Notebook: a minibinder for an iron-sulfur cluster assembly accessory protein

The problem at this site was one of mixed chemistry. The target, an iron-sulfur cluster assembly accessory protein from Myxococcota, offered a greasy patch of aromatic and aliphatic side chains, ringed by lysines and arginines and bordered by flexible, glycine-rich loops. A binder had to bury nonpolar surface in the middle while answering positive charge and exposed backbone at the edge. Every structure described here, and every gain, loss or lack of change, was a computational estimate, not a measurement.

Target sequence: MANQDQTPTPPPVPTPAPATPAPAISKREVEITAAAAAEIIRQREKRGTPGSRIRVGVRGGGCTGFTYVFEWADEVRKTDKEFTAHGASIVVDPKSLVFLGGMQLDFVRNIMGHGFKFNNPNAKGECGCGESVQF

Starting minibinder, 90 residues: SFFVEDFESKSEIREAIDELRESLIELRRILEMFLRGSPGSPPVAAMFPFYAGSGKSSEEARRAFIQRLREAIRELEEDIRILEELLRAQ

The predicted pose of the binder on its target:
């Protein structure tokens, strides 16, 4: 019989406490993982534009819904929100930030394929946003 | 939330105002779509992956996203007001 009290603190499978959680990503920000940043840097090196940013957004709202937009941003507007991590930058327009705020941009490679992916670290359990995007 | 000192000309301020107004119009259209649409309709259903919280019902998630849209609209309106005042001060 496994003793659940001896490794962590107490008894069988407590409901996760409403303790002070690890810091969540602000709803006004988009986090970039080291893996996503590395891929952005690799692709801009390949493109020959080492200072380039990626515009990340959401398009749609018609009968088919919304899709992600990823494109190179040669020009950044003063109204754009810029997020920088691990040496890479993305820009997000104010409307798209409503959708993407609080999410994490990641890059995954596995047997099923590879590409950029948005994670929702604030969700309990599975992220509801699992679409992969390649440039 | 702009650094107002980043604007060097009336032309830049006007351009920013126009860009924010376009975003505001689009957010208002999206809000209206969510207010009229059923939770299971394609545009509303497509938004749950972006805003899903574990354990929330789809109606709770829809209401939370509507609130977030309203908050964002208020913020854009305030940003436009600030830029309009900056434009008059130039």
């Amino acid at each position: 019989m496994a003793n659940q009290d001896q490794t962590p603190t107490p008894p069988p499978v407590p409901t996760p406490a409403p303790a002070t959680p690890a810091p969540a990503i602000s709803k006004r920000e988009v986090e970039i993982t080291a893996a996503a940043a590395a891929e952005i840097i690799r692709q801009r090196e390949k493109r020959g534009t080492p200072g380039s940013r990626i515009r990340v957004g959401v398009r749609g709202g018609g009968c088919t819904g919304f899709t992600y937009v990823f494109e190179w941003a040669d020009e950044v507007r003063k109204t754009d929100k810029e997020f920088t991590a691990h040496g890479a930058s993305i820009v997000v327009d104010p409307k798209s930030l409503v959708f993407l705020g609080g999410m994490q941009l990641d890059f995954v490679r596995n047997i099923m394929g590879h590409g950029f992916k948005f994670n929702n670290p604030n969700a309990k359990g599975e992220c509801g946003c699992g679409e992969s995007v390649q440039f | 939330s702009f650094f107002v000192e980043d604007f060097e000309s009336k032309s830049e301020i006007r351009e920013a105002i126009d860009e924010l107004r376009e975003s505001l119009i689009e957010l208002r259209r999206i809000l209206e779509m969510f207010l009229r649409g059923s939770p299971g309709s394609p545009p509303v259903a497509a938004m749950f992956p972006f805003y899903a919280g574990s354990g929330k019902s789809s109606e709770e998630a829809r209401r939370a996203f509507i609130q977030r849209l309203r908050e964002a609209i208020r913020e854009l309106e305030e940003d436009i007001r600030i830029l309009e005042e900056l434009l008059r001060a130039q």

On the target, F66, Y68, V98 and F99 formed much of the greasy center, and R28, R77, K78 and K95 supplied charge around it. The starting binder placed L27, I30, M47, F50 and F65 against the center. Its E19, E26 and E75 made salt bridges with target R77, K95 and R28. This design was the first current lead.

The first variant carried the replacements L27A, in the binder's first helix, and S54D, in a loop. Predicted affinity fell sharply, and the current lead stayed. L27 had packed on target K95 and V98, while S54 had only grazed A123 and K124. The variant had no dependable predicted placement, so its new contacts could not be read. Alanine's smaller nonpolar surface may have contributed, but the two replacements were not separated.

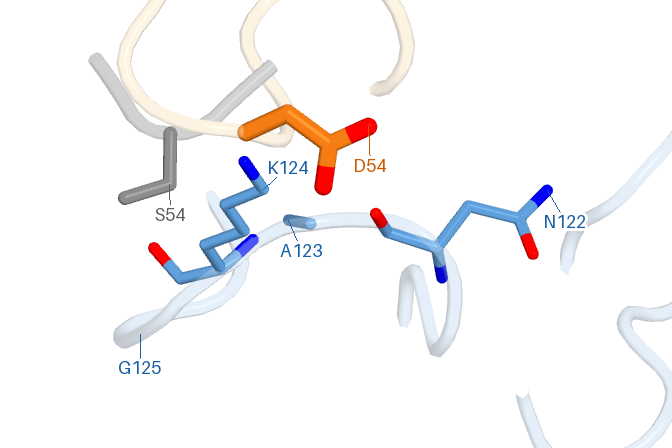
Close-up of S54D laid onto the earlier design's pose, with the old side chain gray, the new one orange and target residues N122, A123, K124 and G125 blue. These views use one predicted model apiece and draw its polar contacts as dashes; the text counts only contacts that most of the models share.

The next variant combined A16V, in the first helix, with E75K, in the third. It was a much poorer predicted binder than the current lead, which was kept. A16 had been only lightly in touch with target T79, whereas E75 had formed a salt bridge with R28. No reliable interface was predicted for the variant. Lysine would have put a positive charge near R28, a likely penalty, though A16V remained a possible contributor.

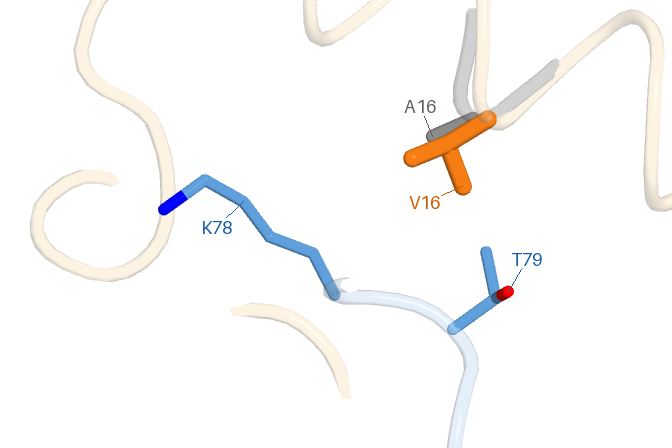
Close-up of A16V laid onto the earlier design's pose, with target residues K78 and T79.

L27F and R68W were then made together, in the first and third helices. The pair was predicted to bind far more weakly, and neither replacement was carried forward. R68 had sat close to the like charge of target K27, yet its side chain also hydrogen-bonded to the backbone of V98 and G101. Tryptophan could not replace the arginine's charge, and its bulk may have fitted poorly. With no trustworthy placement for the variant, the share owed to L27F stayed unknown.

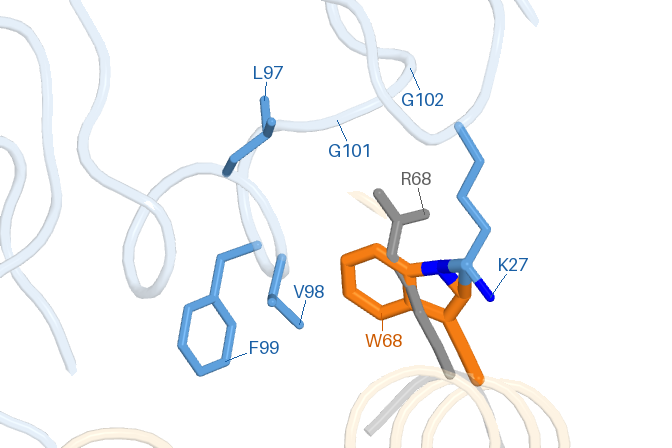
Close-up of R68W, with target residues K27, L97, V98, F99, G101 and G102.

E26T, in the first helix, was paired with M47V, in the second. Predicted affinity was much lower, and the lead did not change. T26 still touched target K95 but lost the salt bridge that E26 had made. V47 kept F66, gave up F99 and gained a hydrogen bond from its backbone to Y68. The binder also moved, and F50 exchanged V58 and Y68 for F118. Loss of the glutamate's negative charge beside K95 was a plausible factor, not an isolated one.

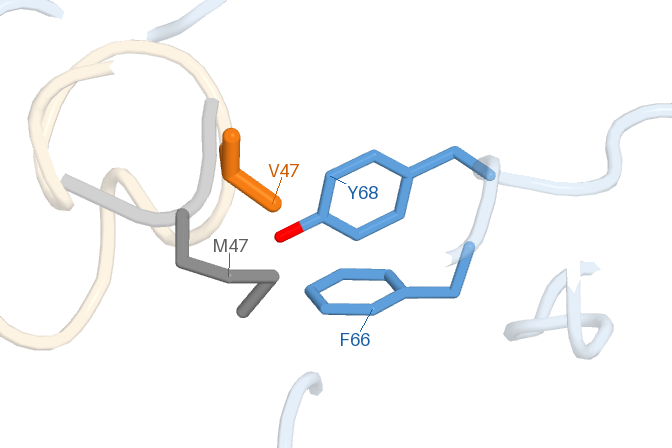
Close-up of M47V with the old binder laid onto the new pose, showing target residues F66 and Y68.

P49R and S54P came next, in the second helix and the loop after it. Together they were predicted to destabilize the complex, by a plain but not extreme margin, so the lead was retained. P49 had packed on target C129; R49 found no lasting partner. P54 touched K124 only lightly. As the binder shifted, F50 lost V58 and A52 lost its backbone hydrogen bond to N120. A long charged side chain may have suited the place of a compact proline poorly, but S54P could have mattered too.

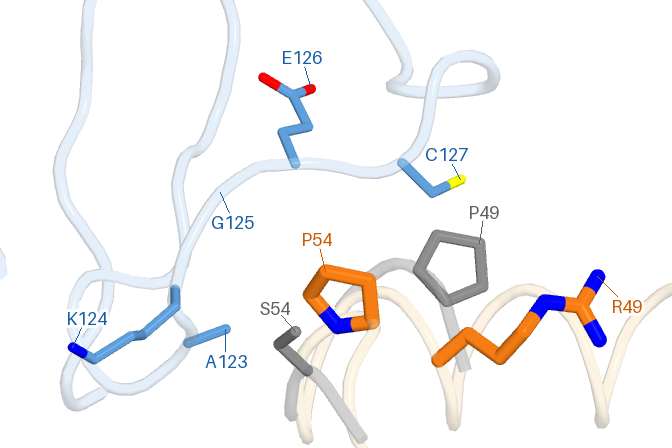
Close-up of S54P and P49R with the old binder laid onto the new pose, showing target residues A123, K124, G125, E126 and C127.

The following variant joined L20Y, in the first helix, to G37T, in a loop. Predicted affinity rose, and both replacements were carried forward into a new current lead. L20 had packed on target T79; Y20 kept that contact and added P94. Residue 37 had no steady target contact before or after. E19 now packed on T79 instead of hydrogen-bonding to it. The tyrosine's larger aromatic surface probably helped, although an indirect effect of T37 could not be excluded.

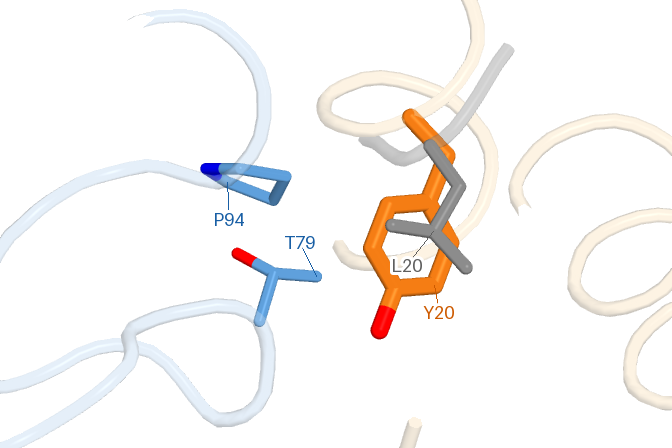
Close-up of L20Y, with target residues T79 and P94.

On this lead, F7W, near the start of the chain, was tested with S23D, in the first helix. The variant was a poorer predicted binder, and the lead stood. W7 still packed on target K78, as F7 had. D23 still packed on K95 but now lay near D93, a like charge. Y20 lost P94, and E19 lost its packing on R77 and T79, while L27 gained F99 and E71 gained a salt bridge with R28. Repulsion between D23 and D93 was a reasonable suspicion.

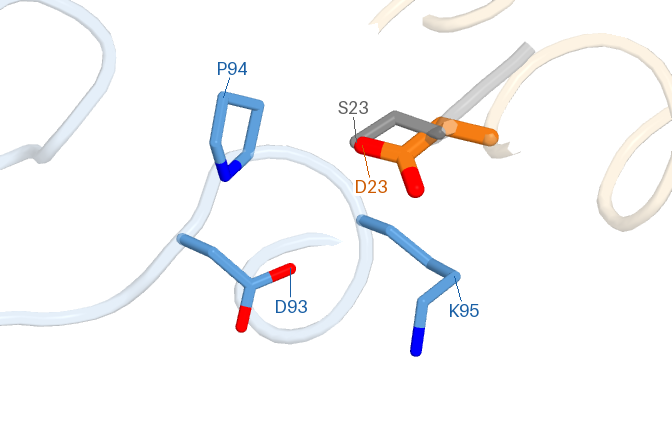
Close-up of S23D, with target residues D93, P94 and K95.

E12W and F65T were introduced in the first and third helices. Predicted affinity dropped by a wide margin, leaving the current lead in place. E12 had merely brushed target K78, but F65 had packed on V98 and F99 in the greasy center. No firm interface was predicted for the pair. Threonine is smaller and more polar than phenylalanine, which may have weakened that center, though W12 could not be cleared.

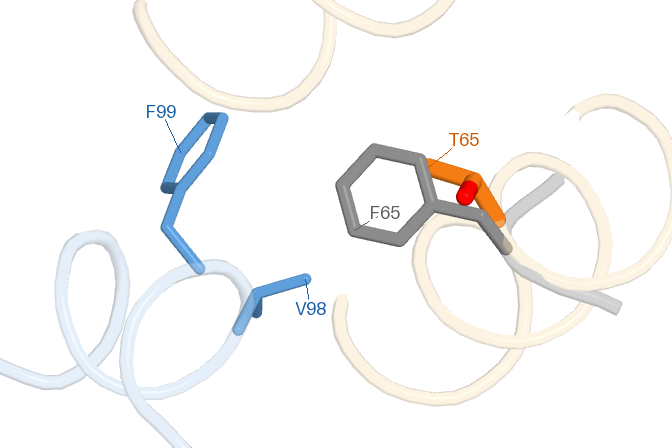
Close-up of F65T laid onto the earlier design's pose, with target residues V98 and F99.

D6E, in the opening loop, was combined with I30H, in the first helix. This variant was predicted to bind much more weakly, and neither change was kept. D6 had used its backbone to hydrogen-bond to target K78, and I30 had packed on F66 and F99. The variant's placement was too uncertain to interpret. Histidine's polarity was probably a poor match for two phenylalanines, but the effect of E6 was not separated.

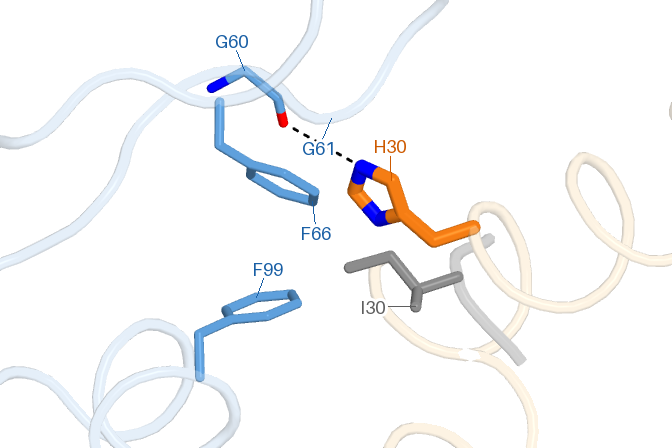
Close-up of I30H, with target residues G60, G61, F66 and F99.

The pairing of E19F, in the first helix, with A52M, in a loop, followed. It was predicted to destabilize the complex strongly, and the lead was unchanged. E19 had formed a salt bridge with target R77 and packed on R77 and T79. A52 had lain lightly against K27, N120, N122 and A123. Once more the prediction gave no dependable contacts. Phenylalanine could not form the salt bridge to R77, a likely cost, but the larger M52 was also a candidate.

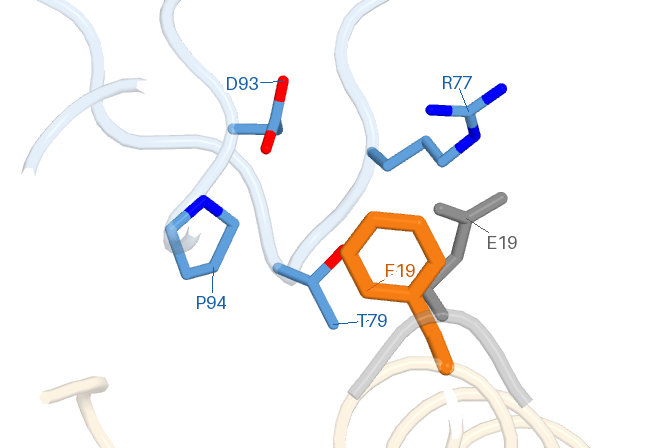
Close-up of E19F, with target residues R77, T79, D93 and P94.

A16Y and A72Y placed new tyrosines in the first and third helices. Predicted affinity was far lower than the lead's, so the lead remained. Yet the contacts had grown: Y16 packed on target K78 and T79, Y72 packed on L97 and V98, and both side chains hydrogen-bonded to target backbone. Meanwhile the binder shifted, S1 and D6 lost their backbone hydrogen bonds to K81 and K78, and F7 left K78. The added bulk may have disturbed the earlier fit, but the contacts alone did not account for so large a fall.

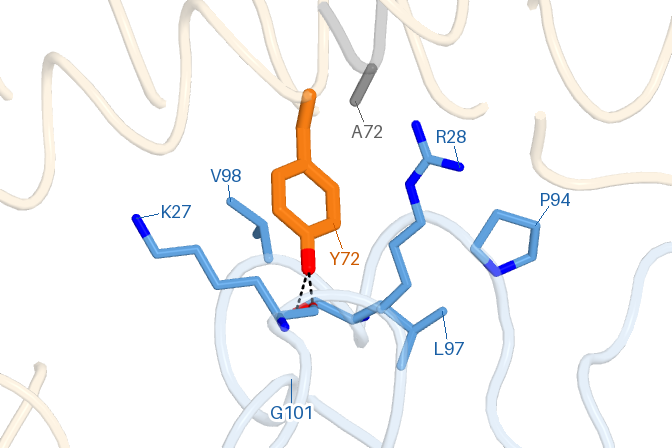
Close-up of A72Y, with target residues K27, R28, P94, L97, V98 and G101.

S1N, at the start of the chain, was tried with S23A, in the first helix. Predicted affinity was essentially unchanged, and the existing lead was kept. N1 preserved the backbone hydrogen bond to target K81, and A23 still packed on K95. The serine hydroxyl at position 23 therefore seemed dispensable, unless two small effects had cancelled.

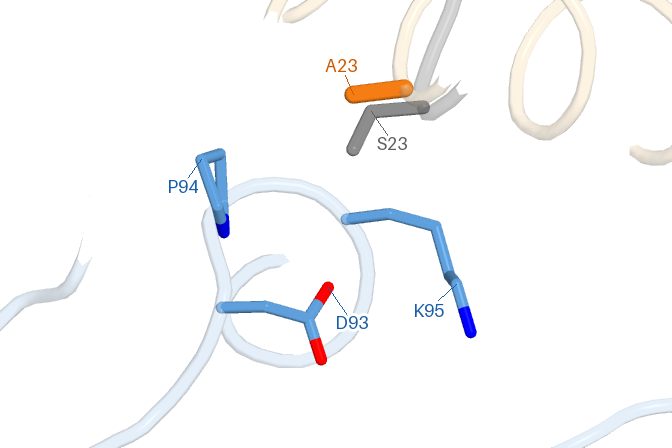
Close-up of S23A, with target residues D93, P94 and K95.

L27M and F50L altered two nonpolar residues, in the first and second helices. The result was a poorer predicted binder, and the lead held. M27 kept target K95 but traded V98 for P94. L50 kept Y68 and gained M103, but lost V58, F66 and F99. The binder moved, bringing some new contacts at E12, E19 and I30. Leucine's lack of an aromatic ring may have hurt at position 50, with L27M a possible partner in the loss.

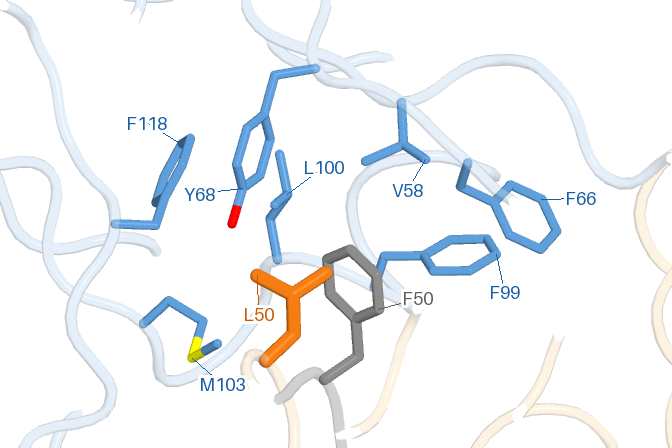
Close-up of F50L, with target residues V58, F66, Y68, F99, L100, M103 and F118.

S23A returned, this time with A52Q in the loop after the second helix. Predicted affinity fell steeply, and the current lead was not replaced. A23 now only skimmed target K95, and Q52 had no steady target contact. The binder shifted, with F65 leaving V98 while R68 and A72 moved onto it. Because S23A had been neutral beside S1N, suspicion fell mainly on A52Q, whose larger side chain may not have fitted.

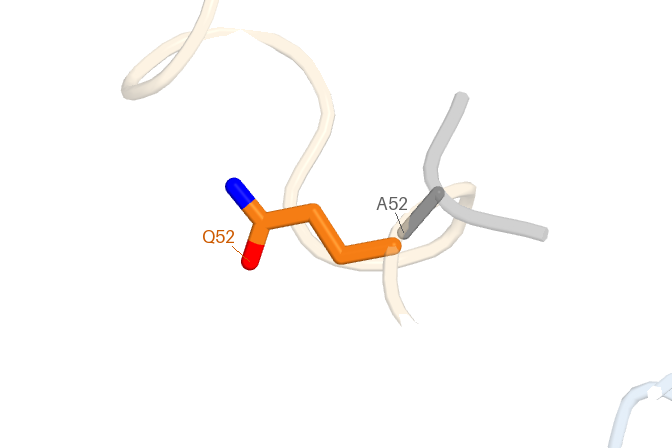
Close-up of A52Q with the old binder laid onto the new pose; no target residue was close enough to be drawn.

L27Y and R68N changed the first and third helices together. The variant was predicted to bind far more weakly, so the lead carried on unaltered. L27 had packed on target K95 and V98, and the R68 side chain had hydrogen-bonded to the backbone of V98 while packing on K27. No reliable replacement contacts could be assigned. Asparagine is shorter than arginine and may not have reached the same partners, but Y27 was an equally open suspect.

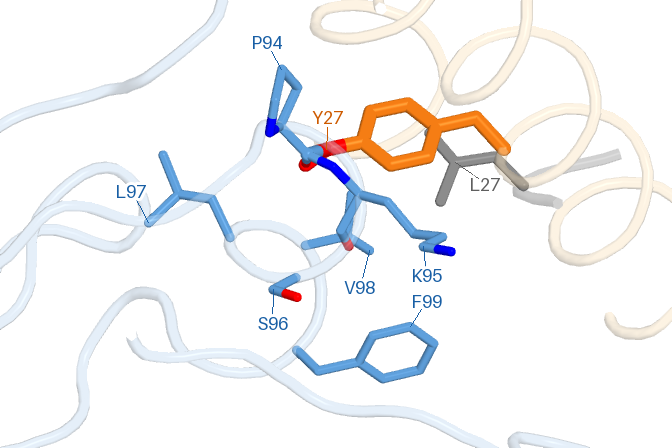
Close-up of L27Y, with target residues P94, K95, S96, L97, V98 and F99.

A45R, in the second helix, was joined to G53S, in the nearby loop. The pair was predicted to stabilize the complex, and both replacements entered the new current lead. R45 had no steady target contact, like A45 before it. S53 lightly touched target N122 and A123, where G53 had touched only N122. Nearby, the S54 side chain gained hydrogen bonds to the backbone of N122 and K124, and I30 gained packing on G61. The new polar contacts at S54 probably helped, but which replacement brought them about was not resolved.

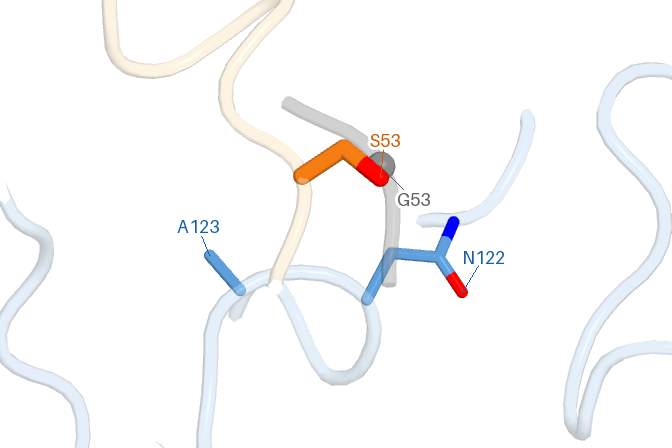
Close-up of G53S, with target residues N122 and A123.

M47H, in the second helix, was tested on that lead with A52Q. Predicted affinity fell plainly, and neither replacement was retained. H47 still packed on target F99. Q52 kept its backbone hydrogen bond to N120 and added packing on A123, while S54 gained packing on K124. I30, however, lost G61. These mostly preserved contacts did not clearly explain the decline; histidine's greater polarity in a greasy area was one possible reason.

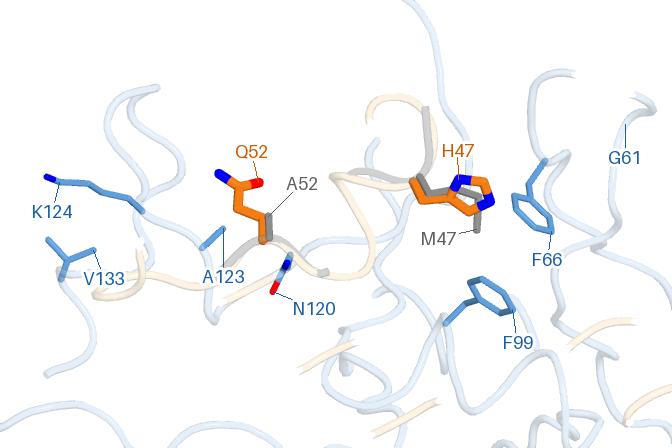
Close-up of A52Q and M47H, with target residues G61, F66, F99, N120, A123, K124 and V133.

The overall best design was therefore the lead carrying L20Y, G37T, A45R and G53S, with a better predicted affinity than the starting binder.

Final binder sequence: SFFVEDFESKSEIREAIDEYRESLIELRRILEMFLRTSPGSPPVRAMFPFYASSGKSSEEARRAFIQRLREAIRELEEDIRILEELLRAQ

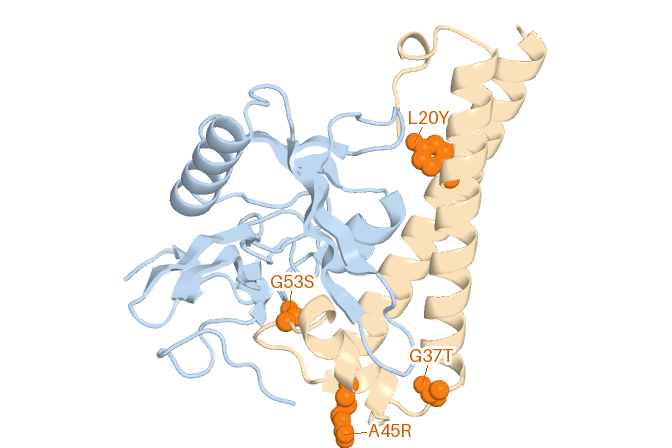
The whole final complex, with the target pale blue, the binder pale orange and the side chains that differ from the start shown as orange spheres.

Taken together, the predictions favored a nonpolar center with a charged and hydrogen-bonding rim. In the center, binder L27, I30, M47, F50 and F65 faced target residues including F66, V98 and F99. Leucine was favored at 27: alanine, phenylalanine, tyrosine and methionine all appeared in weaker variants, though always with a second replacement. I30H, M47V, M47H, F50L and F65T also accompanied losses, so the advice to keep these positions nonpolar, with aromatic rings at 50 and 65, was reasonable but not proved position by position.

At the rim, the predictions favored negative side chains at 19, 26 and 75, opposite target R77, K95 and R28. An added negative charge at 23 was less attractive because D93 lay close by, whereas alanine there appeared tolerable. R68 seemed worth keeping for its hydrogen bonds to target backbone despite its closeness to K27; both of its replacements, however, were tested alongside changes at L27. Tyrosine at 20, reaching T79 and P94, was the most readable gain.

In the loop facing N120 to K124, the favored pattern was a small residue at 52 and serines at 53 and 54. Both larger residues tried at 52 came with losses, and A52Q did so twice. The benefits of T37 and R45 remained unexplained by contact. The broader caution was against adding bulk merely to gain contacts: the double tyrosine variant gained several and was still predicted to bind much more weakly.